# Mutating an antibody Fv against a peptidase C39-like protein

The target is a peptidase C39-like domain-containing protein from Erysipelotrichales.

Target sequence, possibly a single domain: MARVLNSYLFPGTSIPSADEPGYHVQTLSPDDHTQDASDTFSRRCVQNIDDGYPVFAAVDLNALYPALAHANHMVIVIGYEKNKDQITSYYIIDPYPPVQDEVHRGLKQFTAQELVRAILVNEEPAYIW

Starting Fv, numbered sequentially along each chain: VH: QVQLKQSDAELVKPGASVKISCKASGYDFTIFLMHWVKQKPEQGLDWIGYIDPNIGEAKYNEKFKDKVTLTADKSSSTASMHLNSLTSEDSAVYFCKREDPYTEYWGQGTTLTVSS VL: DILMTQSHKFMSTSVGDRVSITCKASQDVGNSLAWYQQKPGRSPKVLIYSATNRHTGVPDRFTGSGSGTDFTLTISNVQSEDLTDYFCQQQSSYPHTFGVGTKLELK

Co-folded model of the target and the binder:
Amino acid sequence: MARVLNSYLFPGTSIPSADEPGYHVQTLSPDDHTQDASDTFSRRCVQNIDDGYPVFAAVDLNALYPALAHANHMVIVIGYEKNKDQITSYYIIDPYPPVQDEVHRGLKQFTAQELVRAILVNEEPAYIW
Amino acid sequence: QVQLKQSDAELVKPGASVKISCKASGYDFTIFLMHWVKQKPEQGLDWIGYIDPNIGEAKYNEKFKDKVTLTADKSSSTASMHLNSLTSEDSAVYFCKREDPYTEYWGQGTTLTVSS
Amino acid sequence: DILMTQSHKFMSTSVGDRVSITCKASQDVGNSLAWYQQKPGRSPKVLIYSATNRHTGVPDRFTGSGSGTDFTLTISNVQSEDLTDYFCQQQSSYPHTFGVGTKLELK
């Protein structure tokens, strides 16, 4: 499943400029400053989620789930928790059956650091916002 | 059904090398890390390391770094452990295992006896 | 490396009793702890994962409890087939270290 999803992460699409409506692609480098990347991601998640739109994040599967092999993986960010204007955690939907449980299904919660790290350590770091 | 089938017991001489294999079936071999564990009757269990079968990278317990090489062959769904320069301290039962968030699977074990 | 200590190498009990096997970690491992049963000549069988969750097919008399550094496997209504070896393993950080085990024996 994860491989099928990863094969779709990088098709060419028309990408609007940051101030235009529609979904945008943000690529990242492993060398990017982590706090700046985290701050930008949090602002875009707040903007999208408050407007009723999810954010799609490409993550390293192993970084979220240490028992699994490294692979390009996609999660859907649908919510967040804040403390004093700072996001402390994200709510995501993971459609991948091996990580779903009977109670919460694909709904997961990760700290802001866990999710941003998983994006940055991925082979091709990116998110769609 | 998930199954991990290991190669047969080995009787080898000191100084030799040996390869112990673990063939996976019933799932996509490339999705999960494959771990290896050593068991001596009076010393308990030691975690040896894992192989990432998707990218071919291994992680080793420092204790075994110079003794063990872990590999994975995607085409045969087989993880392998190569032990070099064998001594009597290497005599043990060796297990492969797959850890999931909600379950674990163990191979049946491979007994290695190093004897002159 | 995280040291996993099982304070009793041997414990004596009787069929029908309740017994508790302990495992202590030298550092906080959260809930990343598994309990195993091993019978002679066999591979380990996972009983408990994530400190408290019973693996599929494991009888209700096996209960895992604890978090952080102090963990307990409790066997209520001990059966004759339960008189064997039990190990803990932490899965929080590499290397994933094991306790030395506790052998449960007939009193």
């Amino acid at each position: 499943m994860a491989r099928v999803l990863n094969s779709y992460l990088f098709p060419g699409t028309s990408i609007p400029s940051a101030d235009e409506p529609g979904y945008h692609v943000q690529t990242l480098s492993p060398d990017d400053h982590t706090q700046d990347a985290s701050d930008t991601f949090s602002r875009r998640c707040v903007q999208n989620i408050d407007d009723g739109y999810p954010v799609f994040a490409a993550v390293d599967l192993n970084a979220l789930y240490p028992a699994l092999a490294h692979a390009n993986h996609m999660v859907i960010v649908i919510g967040y928790e804040k403390n004093k204007d700072q996001i402390t955690s994200y709510y995501i939907i993971d459609p991948y059956p091996p990580v779903q449980d009977e109670v919460h299904r694909g709904l997961k919660q990760f700290t802001a650091q866990e999710l941003v790290r998983a994006i940055l350590v991925n082979e091709e770091p990116a998110y769609i916002w | 059904q998930v199954q991990l089938k290991q190669s047969d017991a080995e009787l080898v001489k000191p100084g030799a090398s040996v390869k112990i294999s673990c063939k996976a079936s019933g799932y996509d071999f490339t999705i999960f890390l494959m771990h290896w564990v050593k068991q001596k009757p009076e010393q308990g269990l030691d975690w040896i390391g894992y192989i990432d079968p998707n990218i071919g990278e291994a992680k080793y317990n420092e204790k075994f770094k110079d003794k063990v090489t872990l590999t994975a062959d995607k085409s045969s769904s087989t993880a392998s452990m190569h032990l070099n320069s064998l001594t009597s301290e290497d005599s043990a039962v060796y297990f492969c295992k797959r850890e999931d968030p909600y379950t674990e699977y163990w191979g049946q074990g491979t007994t290695l006896t190093v004897s002159s | 490396d995280i040291l996993m200590t099982q304070s009793h190498k041997f414990m004596s009990t009787s069929v029908g009793d309740r017994v508790s096997i302990t495992c202590k970690a030298s550092q906080d491992v959260g809930n990343s702890l598994a309990w195993y049963q091993q019978k002679p000549g066999r591979s380990p069988k996972v009983l408990i994962y994530s400190a408290t969750n019973r693996h599929t097919g494991v009888p209700d008399r096996f209960t895992g409890s604890g978090s952080g550094t102090d963990f307990t496997l409790t066997i209520s209504n001990v059966q004759s087939e339960d008189l064997t070896d039990y190990f803990c393993q932490q899965q929080s950080s590499y290397p994933h270290t094991f306790g030395v085990g506790t052998k449960l024996e007939l009193k």

All structures and effects on binding below are a computer model's estimates, not measurements.

## 1. Heavy T30Y and I31M

With heavy T30Y and I31M, predicted binding falls sharply. In the starting design, these CDR-H1 residues meet a target loop: T30 grazes target A69, while I31 forms a backbone-to-backbone hydrogen bond with A69 and rests against target Y96. The variant has no reliable placement on the target. A bulky ring and a longer, unbranched side chain may disturb that backbone pairing, though their effects cannot be separated. The starting design remains the incumbent, the best so far.

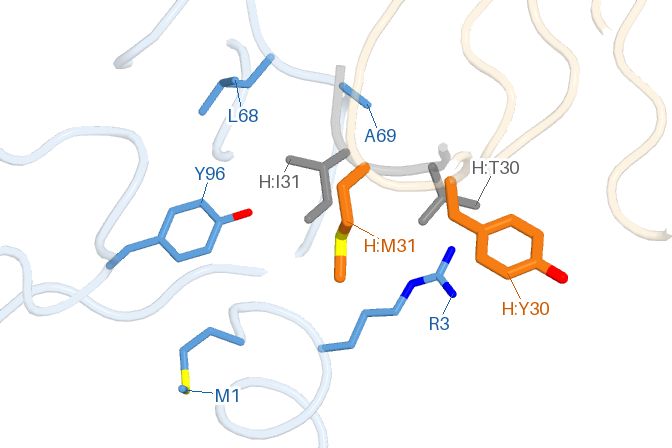
Heavy T30Y and I31M are overlaid on the earlier pose near target L68, A69 and Y96, with old side chains gray, new ones orange and target residues blue. Only one of the repeated predictions is pictured each time, with dashes for its possible hydrogen bonds; some don't hold up in repeat predictions, and the text doesn't count them.

## 2. Heavy I31V and Y102F, light S32R

Under heavy I31V and Y102F with light S32R, predicted affinity goes up greatly. Heavy V31, slightly smaller but still beta-branched, keeps the bond to target A69 and the contact with Y96. In CDR-H3, F102 lies against target V99, Q100 and D101 as tyrosine did, but lacks the hydroxyl and loses the hydrogen bond to target K108. That bond therefore appears dispensable.

Light position 32, in CDR-L1, has no persistent contact before or after. The contacts do not explain the gain, and no single mutation can take credit. All three enter the new incumbent.

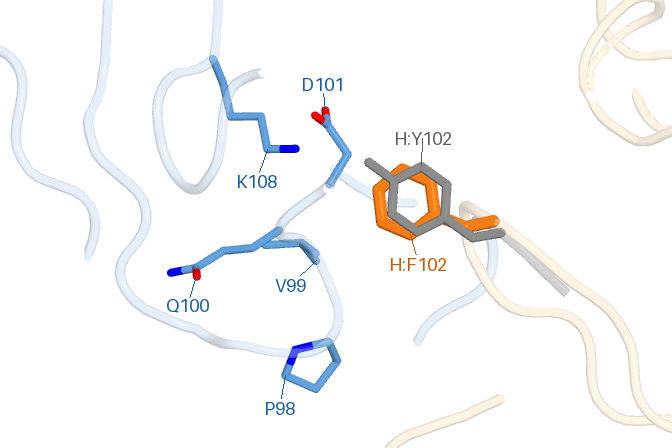
Heavy Y102F is shown with target V99, Q100, D101 and K108.

## 3. Heavy F32Y and E99D

The thing to know about heavy F32Y with E99D is that the pair leaves the predicted interaction about the same. Y32, in CDR-H1, covers target L68 and P98 just as phenylalanine does, so there seems to be room for a hydroxyl. D99, in CDR-H3, shortens the acidic side chain but still brushes target A67. The incumbent stays.

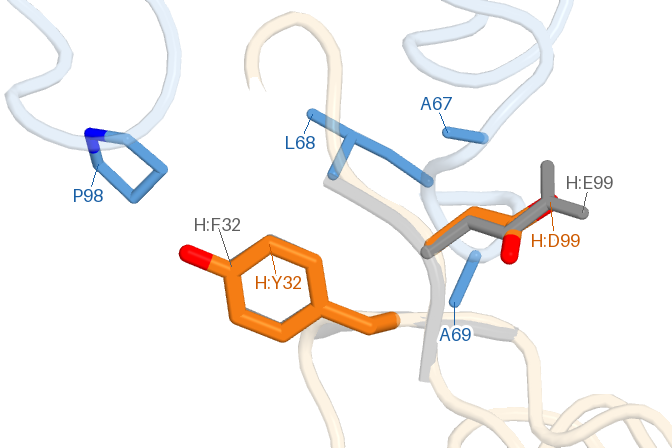
Heavy F32Y and E99D are shown with target A67, L68 and P98.

## 4. Heavy L33M and light Y94F

Scored against the target, heavy L33M with light Y94F gives a large loss in predicted affinity. Heavy L33, in CDR-H1, pairs its backbone with target A67 and nestles against A67, L68 and A69. Methionine keeps the hydrogen bond but loses the packing on A67. In CDR-L3, light F94 gives up tyrosine's faint contact with target P66.

Branched leucine may fit this nonpolar stretch better than flexible methionine, although the light mutation could also be responsible. Neither is kept.

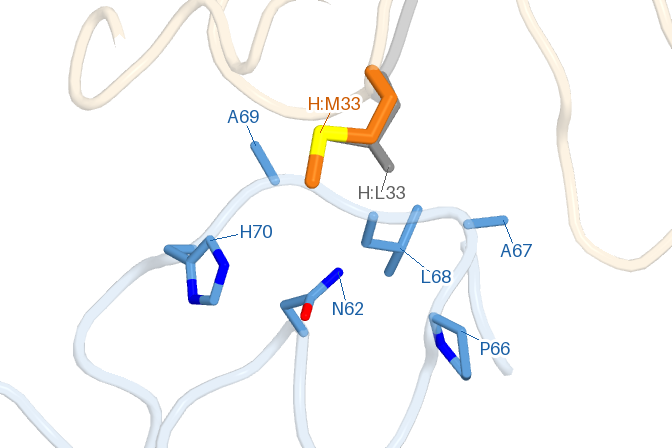
Heavy L33M is shown with target P66, A67, L68 and A69.

## 5. Heavy D28E and F32Y

The predicted effect of heavy D28E and F32Y on binding is favorable. Position 28, in CDR-H1, has no lasting target contact with either acid. Y32 stays against target L68 but no longer packs on P98, so the contacts offer no explanation for the gain.

F32Y also appears in the neutral variant 3. Either D28E helps here, or E99D masks a benefit there, or the effects depend on the combination. Both D28E and F32Y join the incumbent.

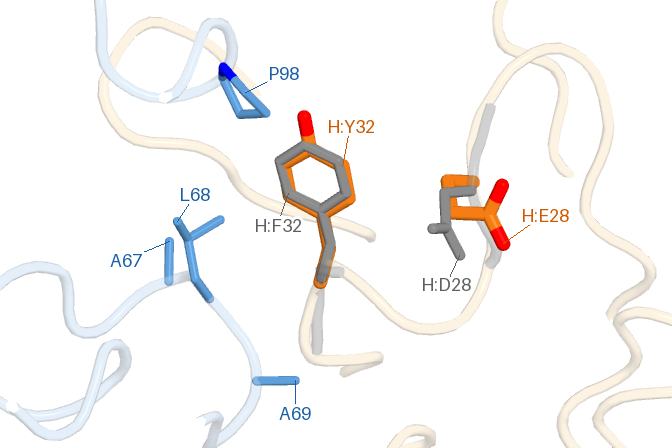
Heavy F32Y and D28E are shown with target L68, A69 and P98.

## 6. Heavy E99D and light S92Y

Carrying heavy E99D and light S92Y, the binder is predicted to bind much less readily. In the incumbent, heavy E99 only skims target A67, and light S92, in CDR-L3, makes no regular contact. The variant yields no dependable pose.

Since variant 3 tolerates E99D, the large new tyrosine is a reasonable suspect, but D99 may also behave differently in this incumbent. Both mutations are dropped.

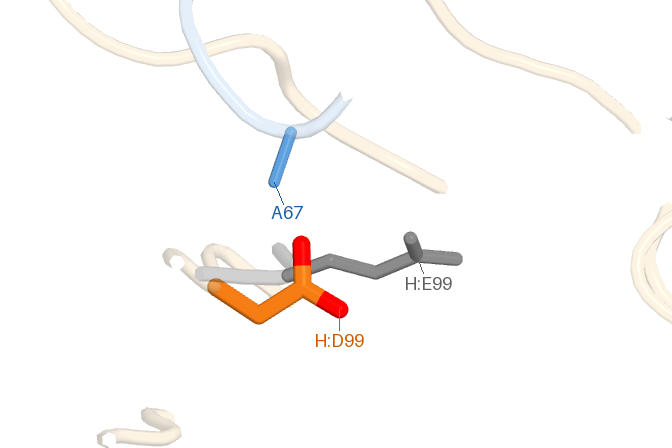
Heavy E99D is shown with target A67.

## 7. Heavy E57K and E99D

For heavy E57K with E99D, the direction of predicted binding is steeply downward. E57K reverses a charge in CDR-H2 at a position with no stable target contact, and E99D shortens the side chain beside target A67. The complex can no longer be modelled with confidence. Altered electrostatics or loop shape could be involved, but the old contacts give little clue. The incumbent is unchanged.

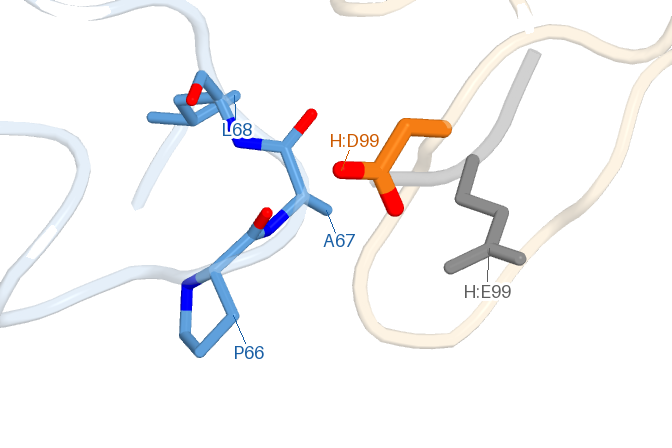
Heavy E99D is overlaid on the earlier pose near target P66, A67 and L68.

## 8. Heavy E99D and T103G

Under heavy E99D and T103G, expected affinity goes far down. T103 has no consistent target contact, but it directly follows F102 in CDR-H3. Glycine frees the backbone and could loosen the loop that presents this ring, especially with position 99 also changed. This is only an inference, since no trustworthy pose emerges. Neither mutation carries forward.

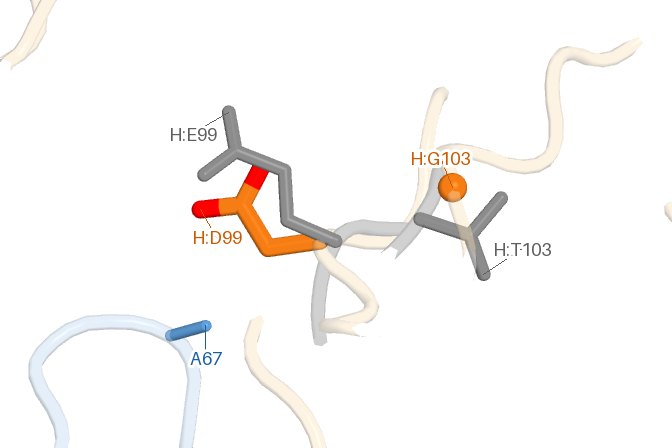
Heavy E99D and T103G are overlaid on the earlier pose near target A67.

## 9. Heavy D52W and E99L, light R32W

Together, heavy D52W, heavy E99L and light R32W greatly weaken the predicted interaction. Heavy D52, in CDR-H2, sits against target A69 and hydrogen bonds to the backbone of H70. Heavy E99 and light R32 lightly touch target A67 and P66, respectively.

All three charged residues become hydrophobic, and the variant's placement is uncertain. Tryptophan at heavy 52 is a plausible cause, being much larger than aspartate and unable to accept a hydrogen bond as a carboxylate does. The incumbent stands.

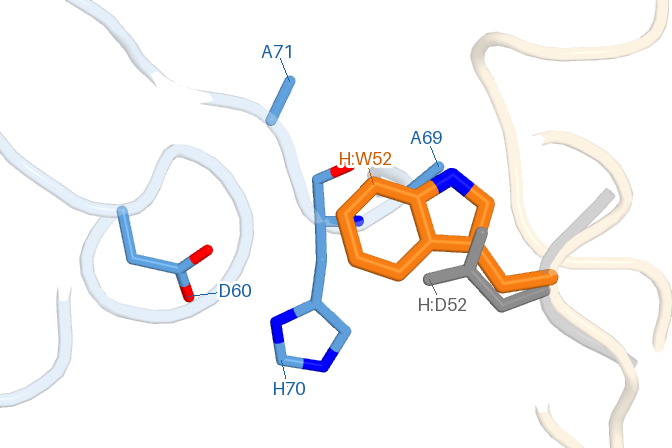
Heavy D52W is overlaid on the earlier pose near target A69, H70 and A71.

## 10. Heavy E99D and E104A, light S92Y

The variant with heavy E99D, heavy E104A and light S92Y shows a large loss in computed affinity. It repeats variant 6 and also removes a CDR-H3 charge that makes no sustained target contact. Again there is no reliable pose. E104A does not rescue the other two mutations, but its own cost cannot be read here. None is retained.

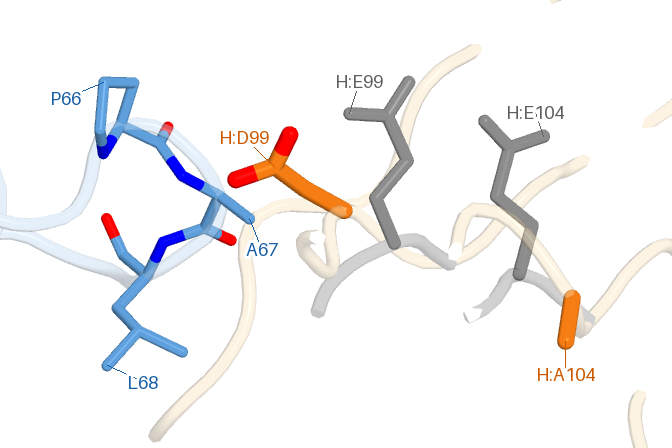
Heavy E99D and E104A are overlaid on the earlier pose near target P66, A67 and L68.

## 11. Heavy E57K, E99D and E104A

The modelled effect of heavy E57K, E99D and E104A on binding is strongly detrimental. This adds E104A to variant 7, making the binder still less acidic, and the model again cannot settle on a pose. Of the original residues, only E99 reaches the target, just touching A67, so direct contacts hardly account for the loss. The incumbent holds.

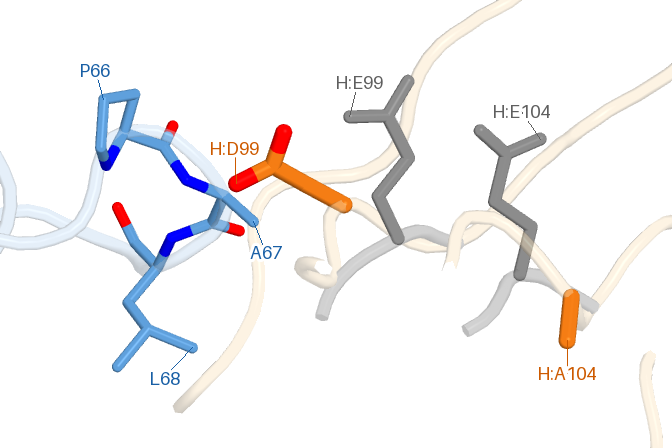
Heavy E99D and E104A, from the variant containing E57K, are overlaid on the earlier pose near target P66, A67 and L68.

## 12. Heavy E57K and E104A

With heavy E57K and E104A, the binder is expected to bind far less readily. E99 is intact, yet the pose remains unreliable, so E99D is not needed for a loss like that of variant 11. Neither E57 nor E104 steadily touches the target. One or both may matter indirectly, through charge balance or loop support. Both glutamates stay in the incumbent.

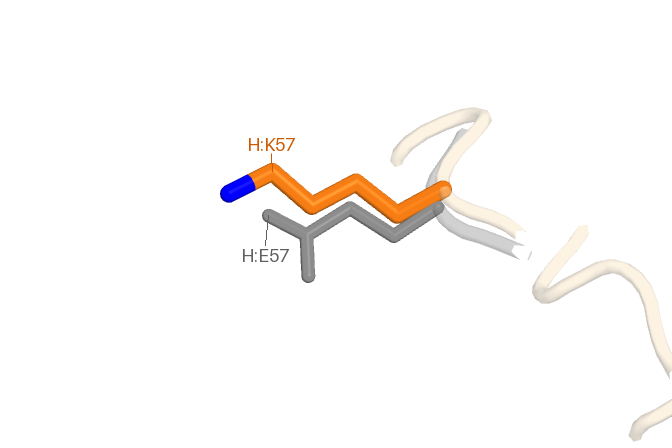
Heavy E57K is overlaid on the earlier pose, with no target residue close enough to be drawn.

## 13. Heavy Y32I, D52Y and P101I

Heavy Y32I, D52Y and P101I send predicted binding sharply downward. The mutations remove the ring on target L68, replace the carboxylate bonded to the H70 backbone, and exchange a rigid CDR-H3 proline that skirts target A67, L68, P98 and V99. No convincing pose results. As in variant 9, an aromatic at heavy 52 may crowd the target loop, but with every heavy CDR altered the cause stays open. The variant is set aside.

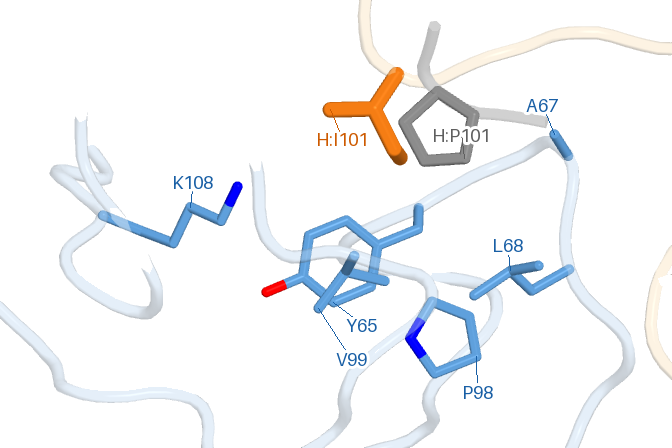
Heavy P101I is shown with target A67, L68, P98 and V99.

## 14. Heavy D52T, N54Q and I55Y

Under heavy D52T, N54Q and I55Y, modelled affinity drops heavily. In the incumbent, these CDR-H2 residues converge on target H70: D52 and N54 hydrogen bond to its backbone, and I55 leans against it. Bonds to a backbone demand precise reach, which uncharged threonine and longer glutamine may not match, while tyrosine adds bulk. The variant cannot be placed with any certainty, and the incumbent remains.

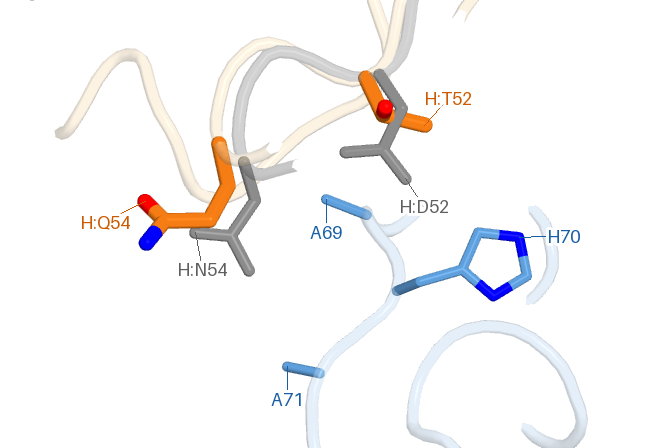
Heavy D52T and N54Q are overlaid on the earlier pose near target A69, H70 and A71.

## 15. Heavy Y32W and L33Y

Heavy Y32W with L33Y weakens the predicted interaction by a wide margin. Y32 normally rests on target L68, and L33 fits along A67 to A69. Enlarging both may push CDR-H1 away and break its backbone pairing, though no dependable pose is available to check. As in variant 4, the result is consistent with a preference for leucine's shape. Neither mutation is adopted.

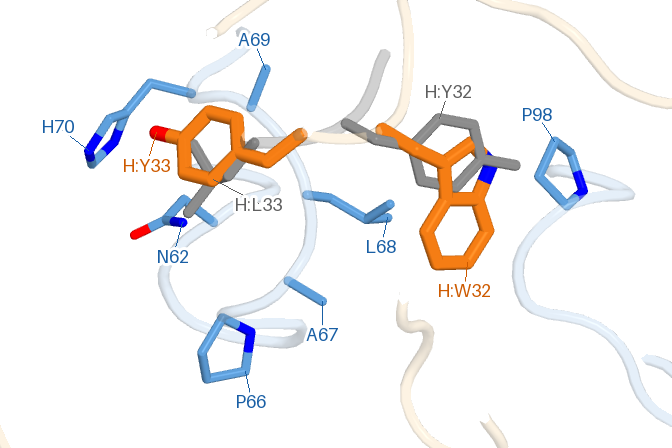
Heavy Y32W and L33Y are shown with target A67, L68, A69 and P98.

## The resulting design

The best design is variant 5, carrying heavy D28E, I31V, F32Y and Y102F with light S32R. It is predicted to bind far better than the starting Fv, and its interface is modelled with moderate confidence.

Final sequence: VH: QVQLKQSDAELVKPGASVKISCKASGYEFTVYLMHWVKQKPEQGLDWIGYIDPNIGEAKYNEKFKDKVTLTADKSSSTASMHLNSLTSEDSAVYFCKREDPFTEYWGQGTTLTVSS VL: DILMTQSHKFMSTSVGDRVSITCKASQDVGNRLAWYQQKPGRSPKVLIYSATNRHTGVPDRFTGSGSGTDFTLTISNVQSEDLTDYFCQQQSSYPHTFGVGTKLELK

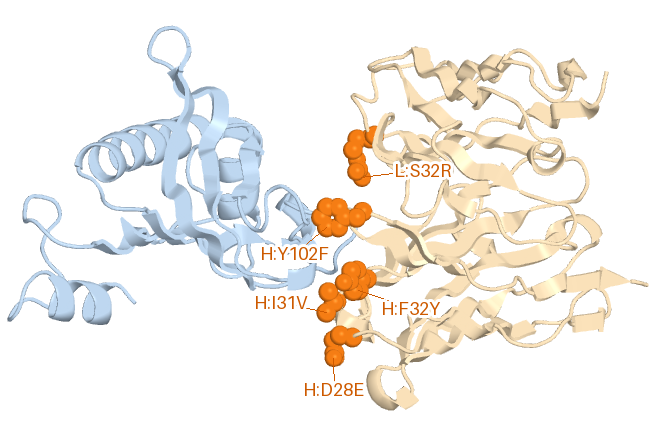
The whole final complex is shown with the target pale blue, the binder pale orange and side chains that differ from the start as orange spheres.

## What this target wants

The predictions favor a heavy-chain grip on the target loop from A67 to H70. The backbones of heavy 31 and 33 pair with target A69 and A67, with compact, branched side chains preferred: valine at 31 and leucine at 33. A tyrosine or phenylalanine ring at heavy 32 covers target L68. Short polar residues at heavy 52 and 54, aspartate and asparagine, bond to the H70 backbone, with nonpolar I55 alongside. Heavy 102 lays an aromatic ring on target V99 to D101 and does not appear to need a bond to K108.

The predictions disfavor combinations that add bulk at heavy 30 to 33, rebuild heavy 52 to 55, loosen CDR-H3 or put tyrosine at light 92. They also favor keeping heavy E57, E99 and E104 despite their little or no target contact. Every variant changes several residues, so these preferences are firmer for combinations than for any single position.